Mutations in a minibinder against a Suppressor of fused-like protein

The starting design is a 64-residue minibinder set against a Suppressor of fused-like domain-containing protein from Gammaproteobacteria. Its helix lies across hydrophobic and charged patches, its first strand pairs with a target strand, and its second strand runs along a target helix. All structures and binding effects are model predictions, untested by experiment.

Target: MTLTTHIEKHLGKIDKGWALKDEQLPIQVVRFRNQPFEGVTTYVTLGLSDHLLNLKEDKDVLQELVFSTYDRYPSEQIASFMVTFAEYLLSKKRGLLRGDVVGPSSPLIPGVSVNGVYASIPVFFDDDFYVYEGGQLSTVLVWLLPLLDDECSFVKQNGWNSFEDMLESKDPDLLDLDRLSVCP

Starting design: MLTFEEARERAEKNGDKYFSNKDGGYVDTGYRFIPEKRIYYEYDYEEKEVIEKEIPSPVPVFKR

Predicted structure:
Amino acid sequence: MTLTTHIEKHLGKIDKGWALKDEQLPIQVVRFRNQPFEGVTTYVTLGLSDHLLNLKEDKDVLQELVFSTYDRYPSEQIASFMVTFAEYLLSKKRGLLRGDVVGPSSPLIPGVSVNGVYASIPVFFDDDFYVYEGGQLSTVLVWLLPLLDDECSFVKQNGWNSFEDMLESKDPDLLDLDRLSVCP
Amino acid sequence: MLTFEEARERAEKNGDKYFSNKDGGYVDTGYRFIPEKRIYYEYDYEEKEVIEKEIPSPVPVFKR
Repeated sequence: MTLTTHIEKHLGKIDKGWALKDEQLPIQVVRFRNQPFEGVTTYVTLGLSDHLLNLKEDKDVLQELVFSTYDRYPSEQIASFMVTFAEYLLSKKRGLLRGDVVGPSSPLIPGVSVNGVYASIPVFFDDDFYVYEGGQLSTVLVWLLPLLDDECSFVKQNGWNSFEDMLESKDPDLLDLDRLSVCP
Repeated sequence: MLTFEEARERAEKNGDKYFSNKDGGYVDTGYRFIPEKRIYYEYDYEEKEVIEKEIPSPVPVFKR
């Protein structure tokens, strides 16, 4: 079973894809409608896992990125964000662990409130989705959880466990790119 | 719909075995993206077509 087949087994068929023209690092972002449920669209990178990324000094990993949001957010802007974020990870040769934060930066796409990402397991999908084991090395599918500016700062100051305690308490809509911060 | 408490429990069950941080995780707080228009191939997998589109792409600017 290939990586693409693994993803399609869980998310259904790809309907659209985006890749930079004439790019030396061929990363594609592919789209799945109505996943994990109706009204939501999920995007997955294909090609980031062609490159070893470093998690800790003595460990390498293969990863792909997953992003889910409501249908009202424009797919081409989401895809552009994800390609660019994948390029950033490759430039650092650094993989993501649960609790890692990249940001704050500019808004993830024009006009939205969120401007950072928090790495997690794609928990909205089946338990077998997050790891592909059909290759020489496992590929981890990393969910990019969108953050606001002060949430990025909160994780830096207080740690990711404290942040997740706050997410449990507030239970915000993590698919809403215009959501309010959970920070007081 | 899955609550964050339920999501966290599943992540701890499945993900922490492979890729958890013991302490606070952090990668980069200081970089900024500057939008730049770049040409993308847009693939339509249902119609089996490809077109070119100019899409604004953030370009990372790393804080020193």

Mutated positions are the binder's. Each design is compared with the reference, the best design so far.

1. With E to D at position 12, the binder is predicted to hold the target just as firmly. The shorter helix side chain keeps the salt bridge to target R98 and no longer sits near the like charge of target E164, to no evident benefit. The reference stays.

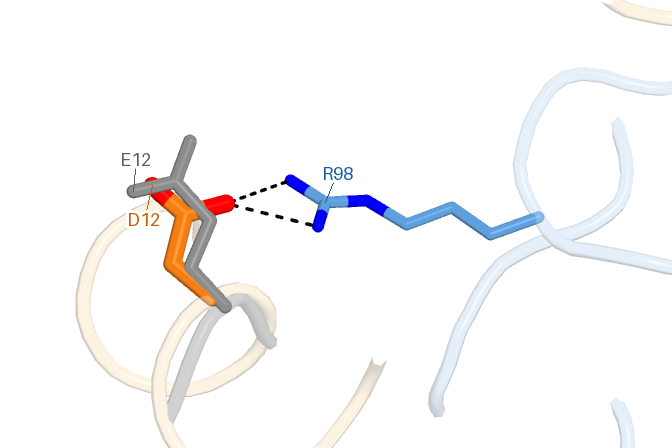
E to D at position 12 beside target R98, with the old side chain gray, the new one orange and target residues blue. In every panel, a dashed line is a polar contact in that particular model; a bond that most other predictions lack is treated as absent in the text.

2. The likely effect of Y to F at position 40 is that binding gets neither stronger nor weaker. This first-strand residue loses its hydrogen bond to target S80 and its contact with target W18, but still lies against target A19, L20, S80 and V83. The hydroxyl appears dispensable, and the reference is unchanged.

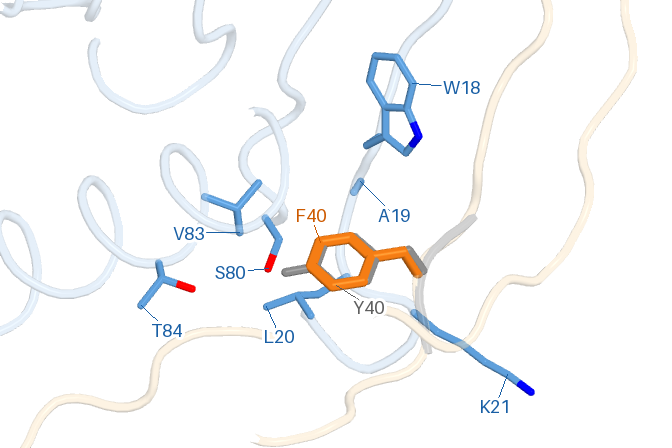
Y to F at position 40, with target W18, A19, L20, S80 and V83.

3. The design with N to F at position 14 outperforms the reference in predicted binding. On the binder helix, asparagine hydrogen-bonds to target D127 and touches target Y130; phenylalanine leaves the aspartate and rests against target I121 and Y130. Covering these hydrophobic side chains is probably worth more than the polar bond. This design becomes the reference.

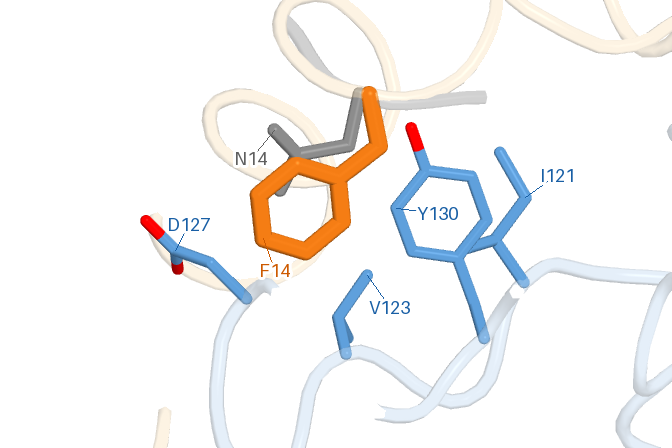
N to F at position 14, with target I121, V123, D127 and Y130.

4. Mutating I to Y at position 39 renders the binder less sticky toward the target in the model. Both residues pair with target K21 through the backbone and pack against it, so their contacts do not explain the loss. Isoleucine is kept.

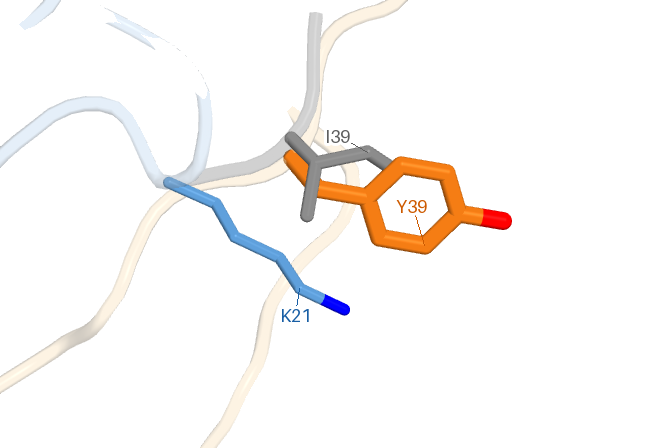
I to Y at position 39 beside target K21.

5. Predicted binding by the design with E to K at position 5 and P to Y at position 35 surpasses that of the reference. In the helix, K5 adds a salt bridge to target E168, where glutamate offered a like charge. In the first strand, Y35 reaches target P110, where proline had no lasting contact. Either could account for the gain, and both are carried forward.

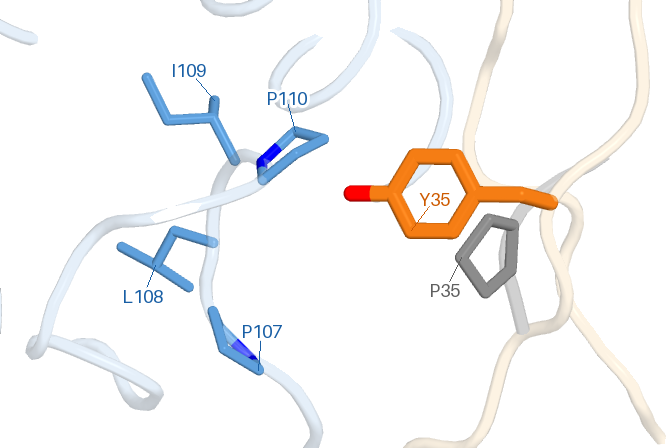
P to Y at position 35, with target P107, L108, I109 and P110.

6. With P to A at position 58, the binder is expected to hold the target less firmly. Proline in the second strand fits against target S80, F81 and T84, whereas alanine keeps only the packing and backbone hydrogen bond with T84. Losing the ring's surface or its rigidity may be responsible. Proline stays.

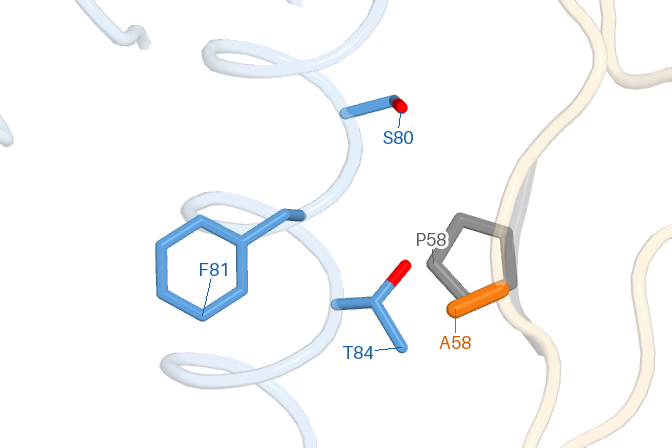
P to A at position 58, with target S80, F81 and T84.

7. The likely effect of Y to R at position 43 is that binding gets much weaker. Tyrosine pairs with the backbone of target G17 and lies against target G17 and Q28. Arginine makes no lasting contact, and the whole binder shifts. Glycine leaves room for a flat ring, which may steady the strand pairing in a way that a flexible, charged chain cannot. The mutation is dropped.

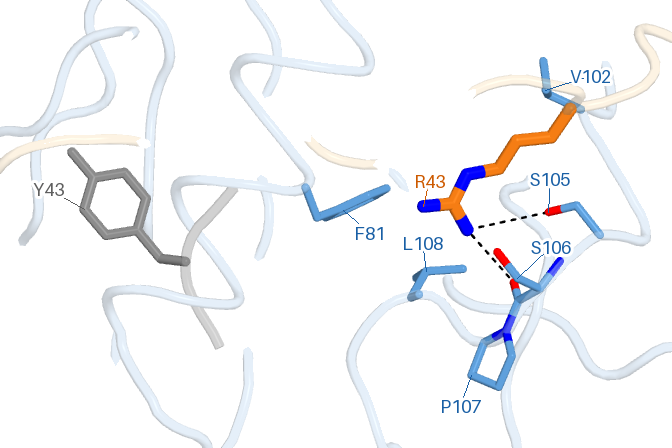
Y to R at position 43, with the old binder overlaid on the new pose and target F81, V102 and S105 to L108 drawn.

8. The design with E to K at position 12 matches the reference in predicted binding. The salt bridge to target R98 disappears, and lysine only grazes that residue. Since aspartate and lysine both serve as well as glutamate, this charge pair seems to contribute little. E12 remains.

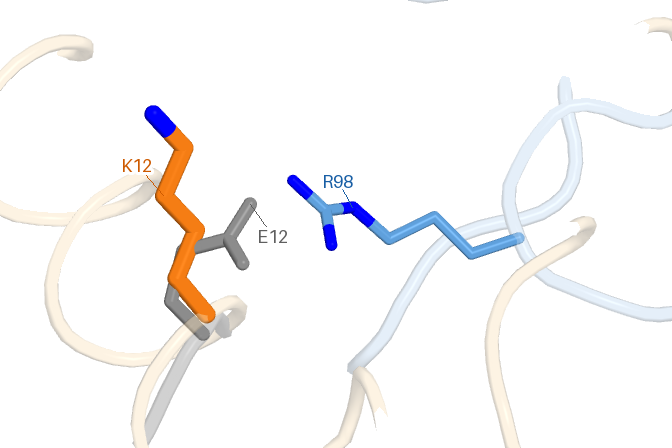
E to K at position 12 beside target R98.

9. Mutating F to V at position 33 makes the binder stickier toward the target, as modelled. Phenylalanine lies against target S105 and S106, while valine meets target L108, and binder Y31 takes up contact with target S105. The small, branched side chain suits a strand and plausibly finds a better partner in leucine than the ring did in the serines. This design is the new reference.

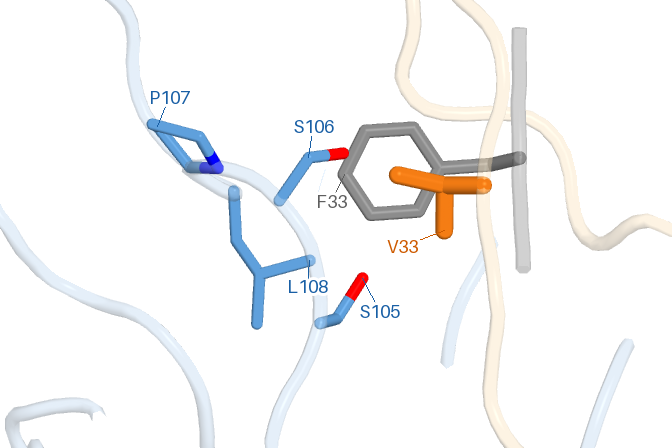
F to V at position 33, with target S105, S106, P107 and L108.

10. Computed binding by the design with F to L at position 14 and K to N at position 53 resembles that of the reference. Phenylalanine here contacts only target Y130; leucine also touches target I121 and D127 and adds a backbone hydrogen bond to Y130. In the second strand, N53 trades a salt bridge with target E76 for a hydrogen bond. The effects may be small or may cancel, and neither mutation is kept.

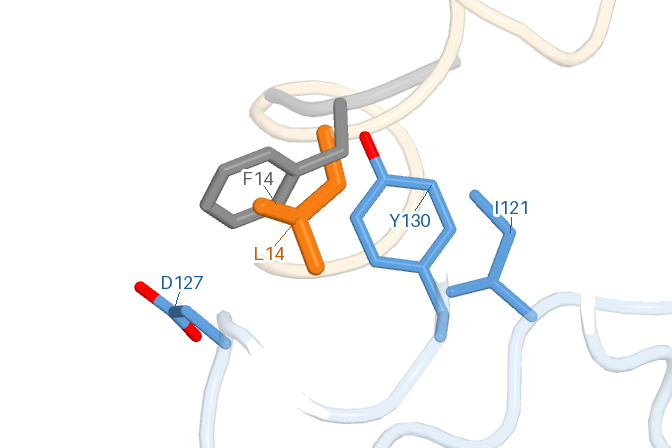
F to L at position 14, with target I121, D127 and Y130.

11. With P to I at position 56, the binder is predicted to grip the target about as firmly. Proline only brushes target Q77 and S80, and isoleucine only S80, so this second-strand position probably bears little load. The reference stands.

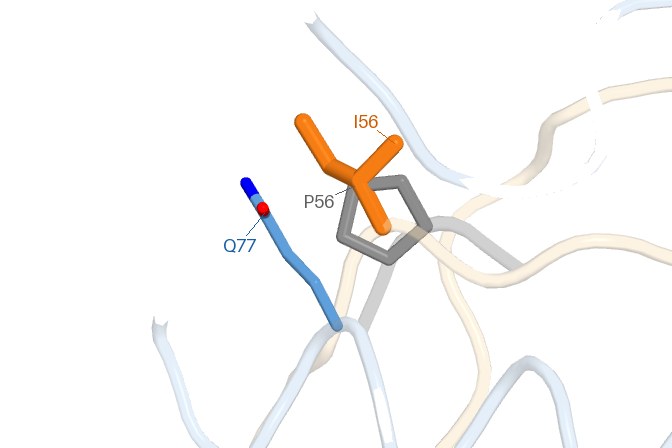
P to I at position 56 near target Q77.

12. The likely effect of K to Y at position 13 together with E to K at position 46 is no real change in binding. Neither residue at helix position 13 engages the target steadily, and either residue at loop position 46 merely skims target D15. The new opposite charge forms no salt bridge, and both mutations are set aside.

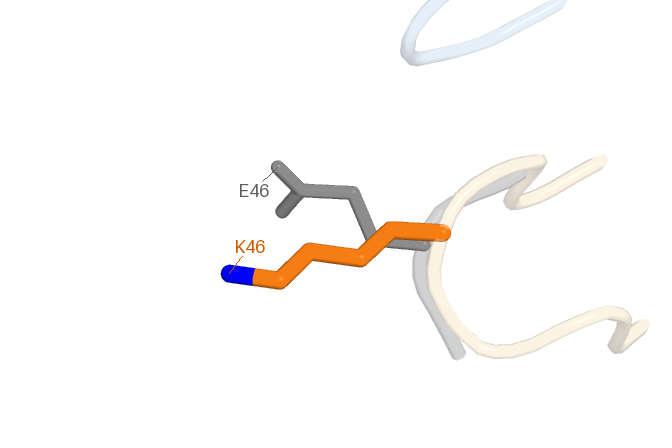
E to K at position 46, with no target residue close enough to draw.

13. The design with F to G at position 4 underperforms the reference in predicted binding. Phenylalanine nestles among target E164, L167, E168 and L174, whereas glycine retains only the backbone hydrogen bond to target D171. Uncovering the leucines is the probable cost, and glycine may also loosen the binder helix. F4 is retained.

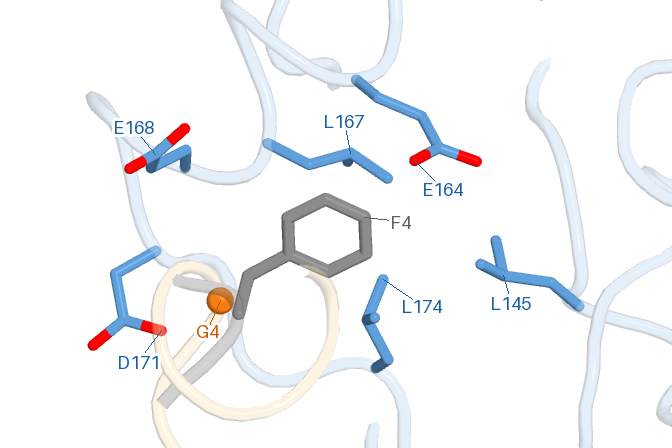
F to G at position 4, with target L145, E164, L167, E168, D171 and L174.

14. Mutating I to V at position 55 leaves the modelled binder no more or less sticky. Both second-strand residues rest against target E76, so the extra methylene appears unnecessary. The reference is unchanged.

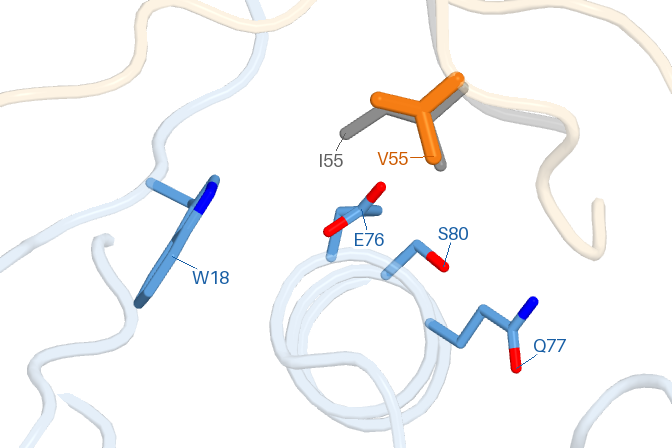
I to V at position 55, with target W18, E76, Q77 and S80.

15. Predicted binding by the design with Y to F at position 26 is similar to that of the reference. This loop residue keeps its backbone hydrogen bonds to target D100 and V101 and gains packing against target R94, L96 and D100. Neighbouring binder residues lose contacts, which may offset the addition. Tyrosine stays.

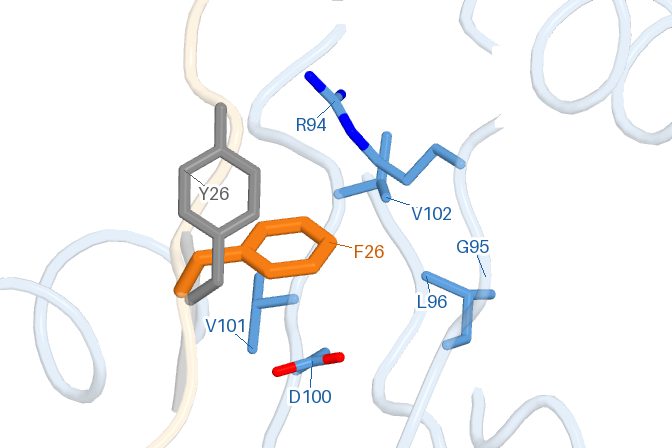
Y to F at position 26, with target R94, L96, D100 and V101.

The best design overall is design 9, which carries K5, F14, V33 and Y35. Its predicted binding is far better than that of the starting design, and its interface is modelled with confidence.

Final design: MLTFKEARERAEKFGDKYFSNKDGGYVDTGYRVIYEKRIYYEYDYEEKEVIEKEIPSPVPVFKR

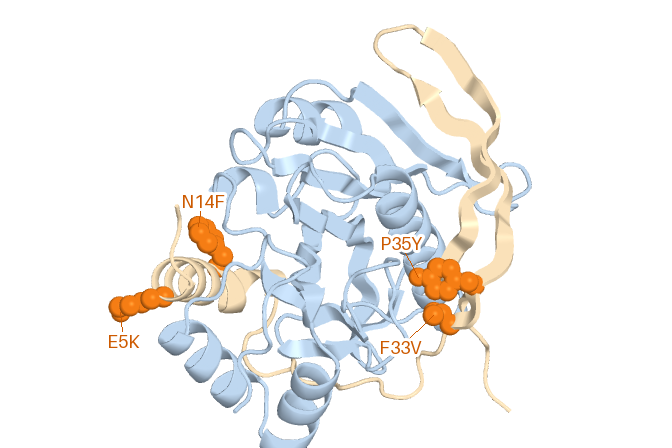
The final complex, with the target pale blue, the binder pale orange and side chains that differ from the start as orange spheres.

The predictions favor a binder that preserves strand pairing from I39 to Y45 with target D15 to K21 and covers nearby hydrophobic patches. They favor tyrosine at position 43 over target G17, a large hydrophobic ring at position 4 against target L167 and L174, and proline at position 58 against the target helix around F81. Position 14 does well with a hydrophobic side chain beside target Y130, and position 33 with a small, branched one beside target L108. Lysine at position 5 facing target E168 and tyrosine at position 35 facing target P110 are favored as a pair.

Positions 12, 26, 40, 55 and 56 tolerate the mutations tried, and an added or lost contact does not by itself signal a change in predicted binding. The mutations the predictions advise against are glycine at position 4, tyrosine at 39, alanine at 58 and, above all, arginine at 43.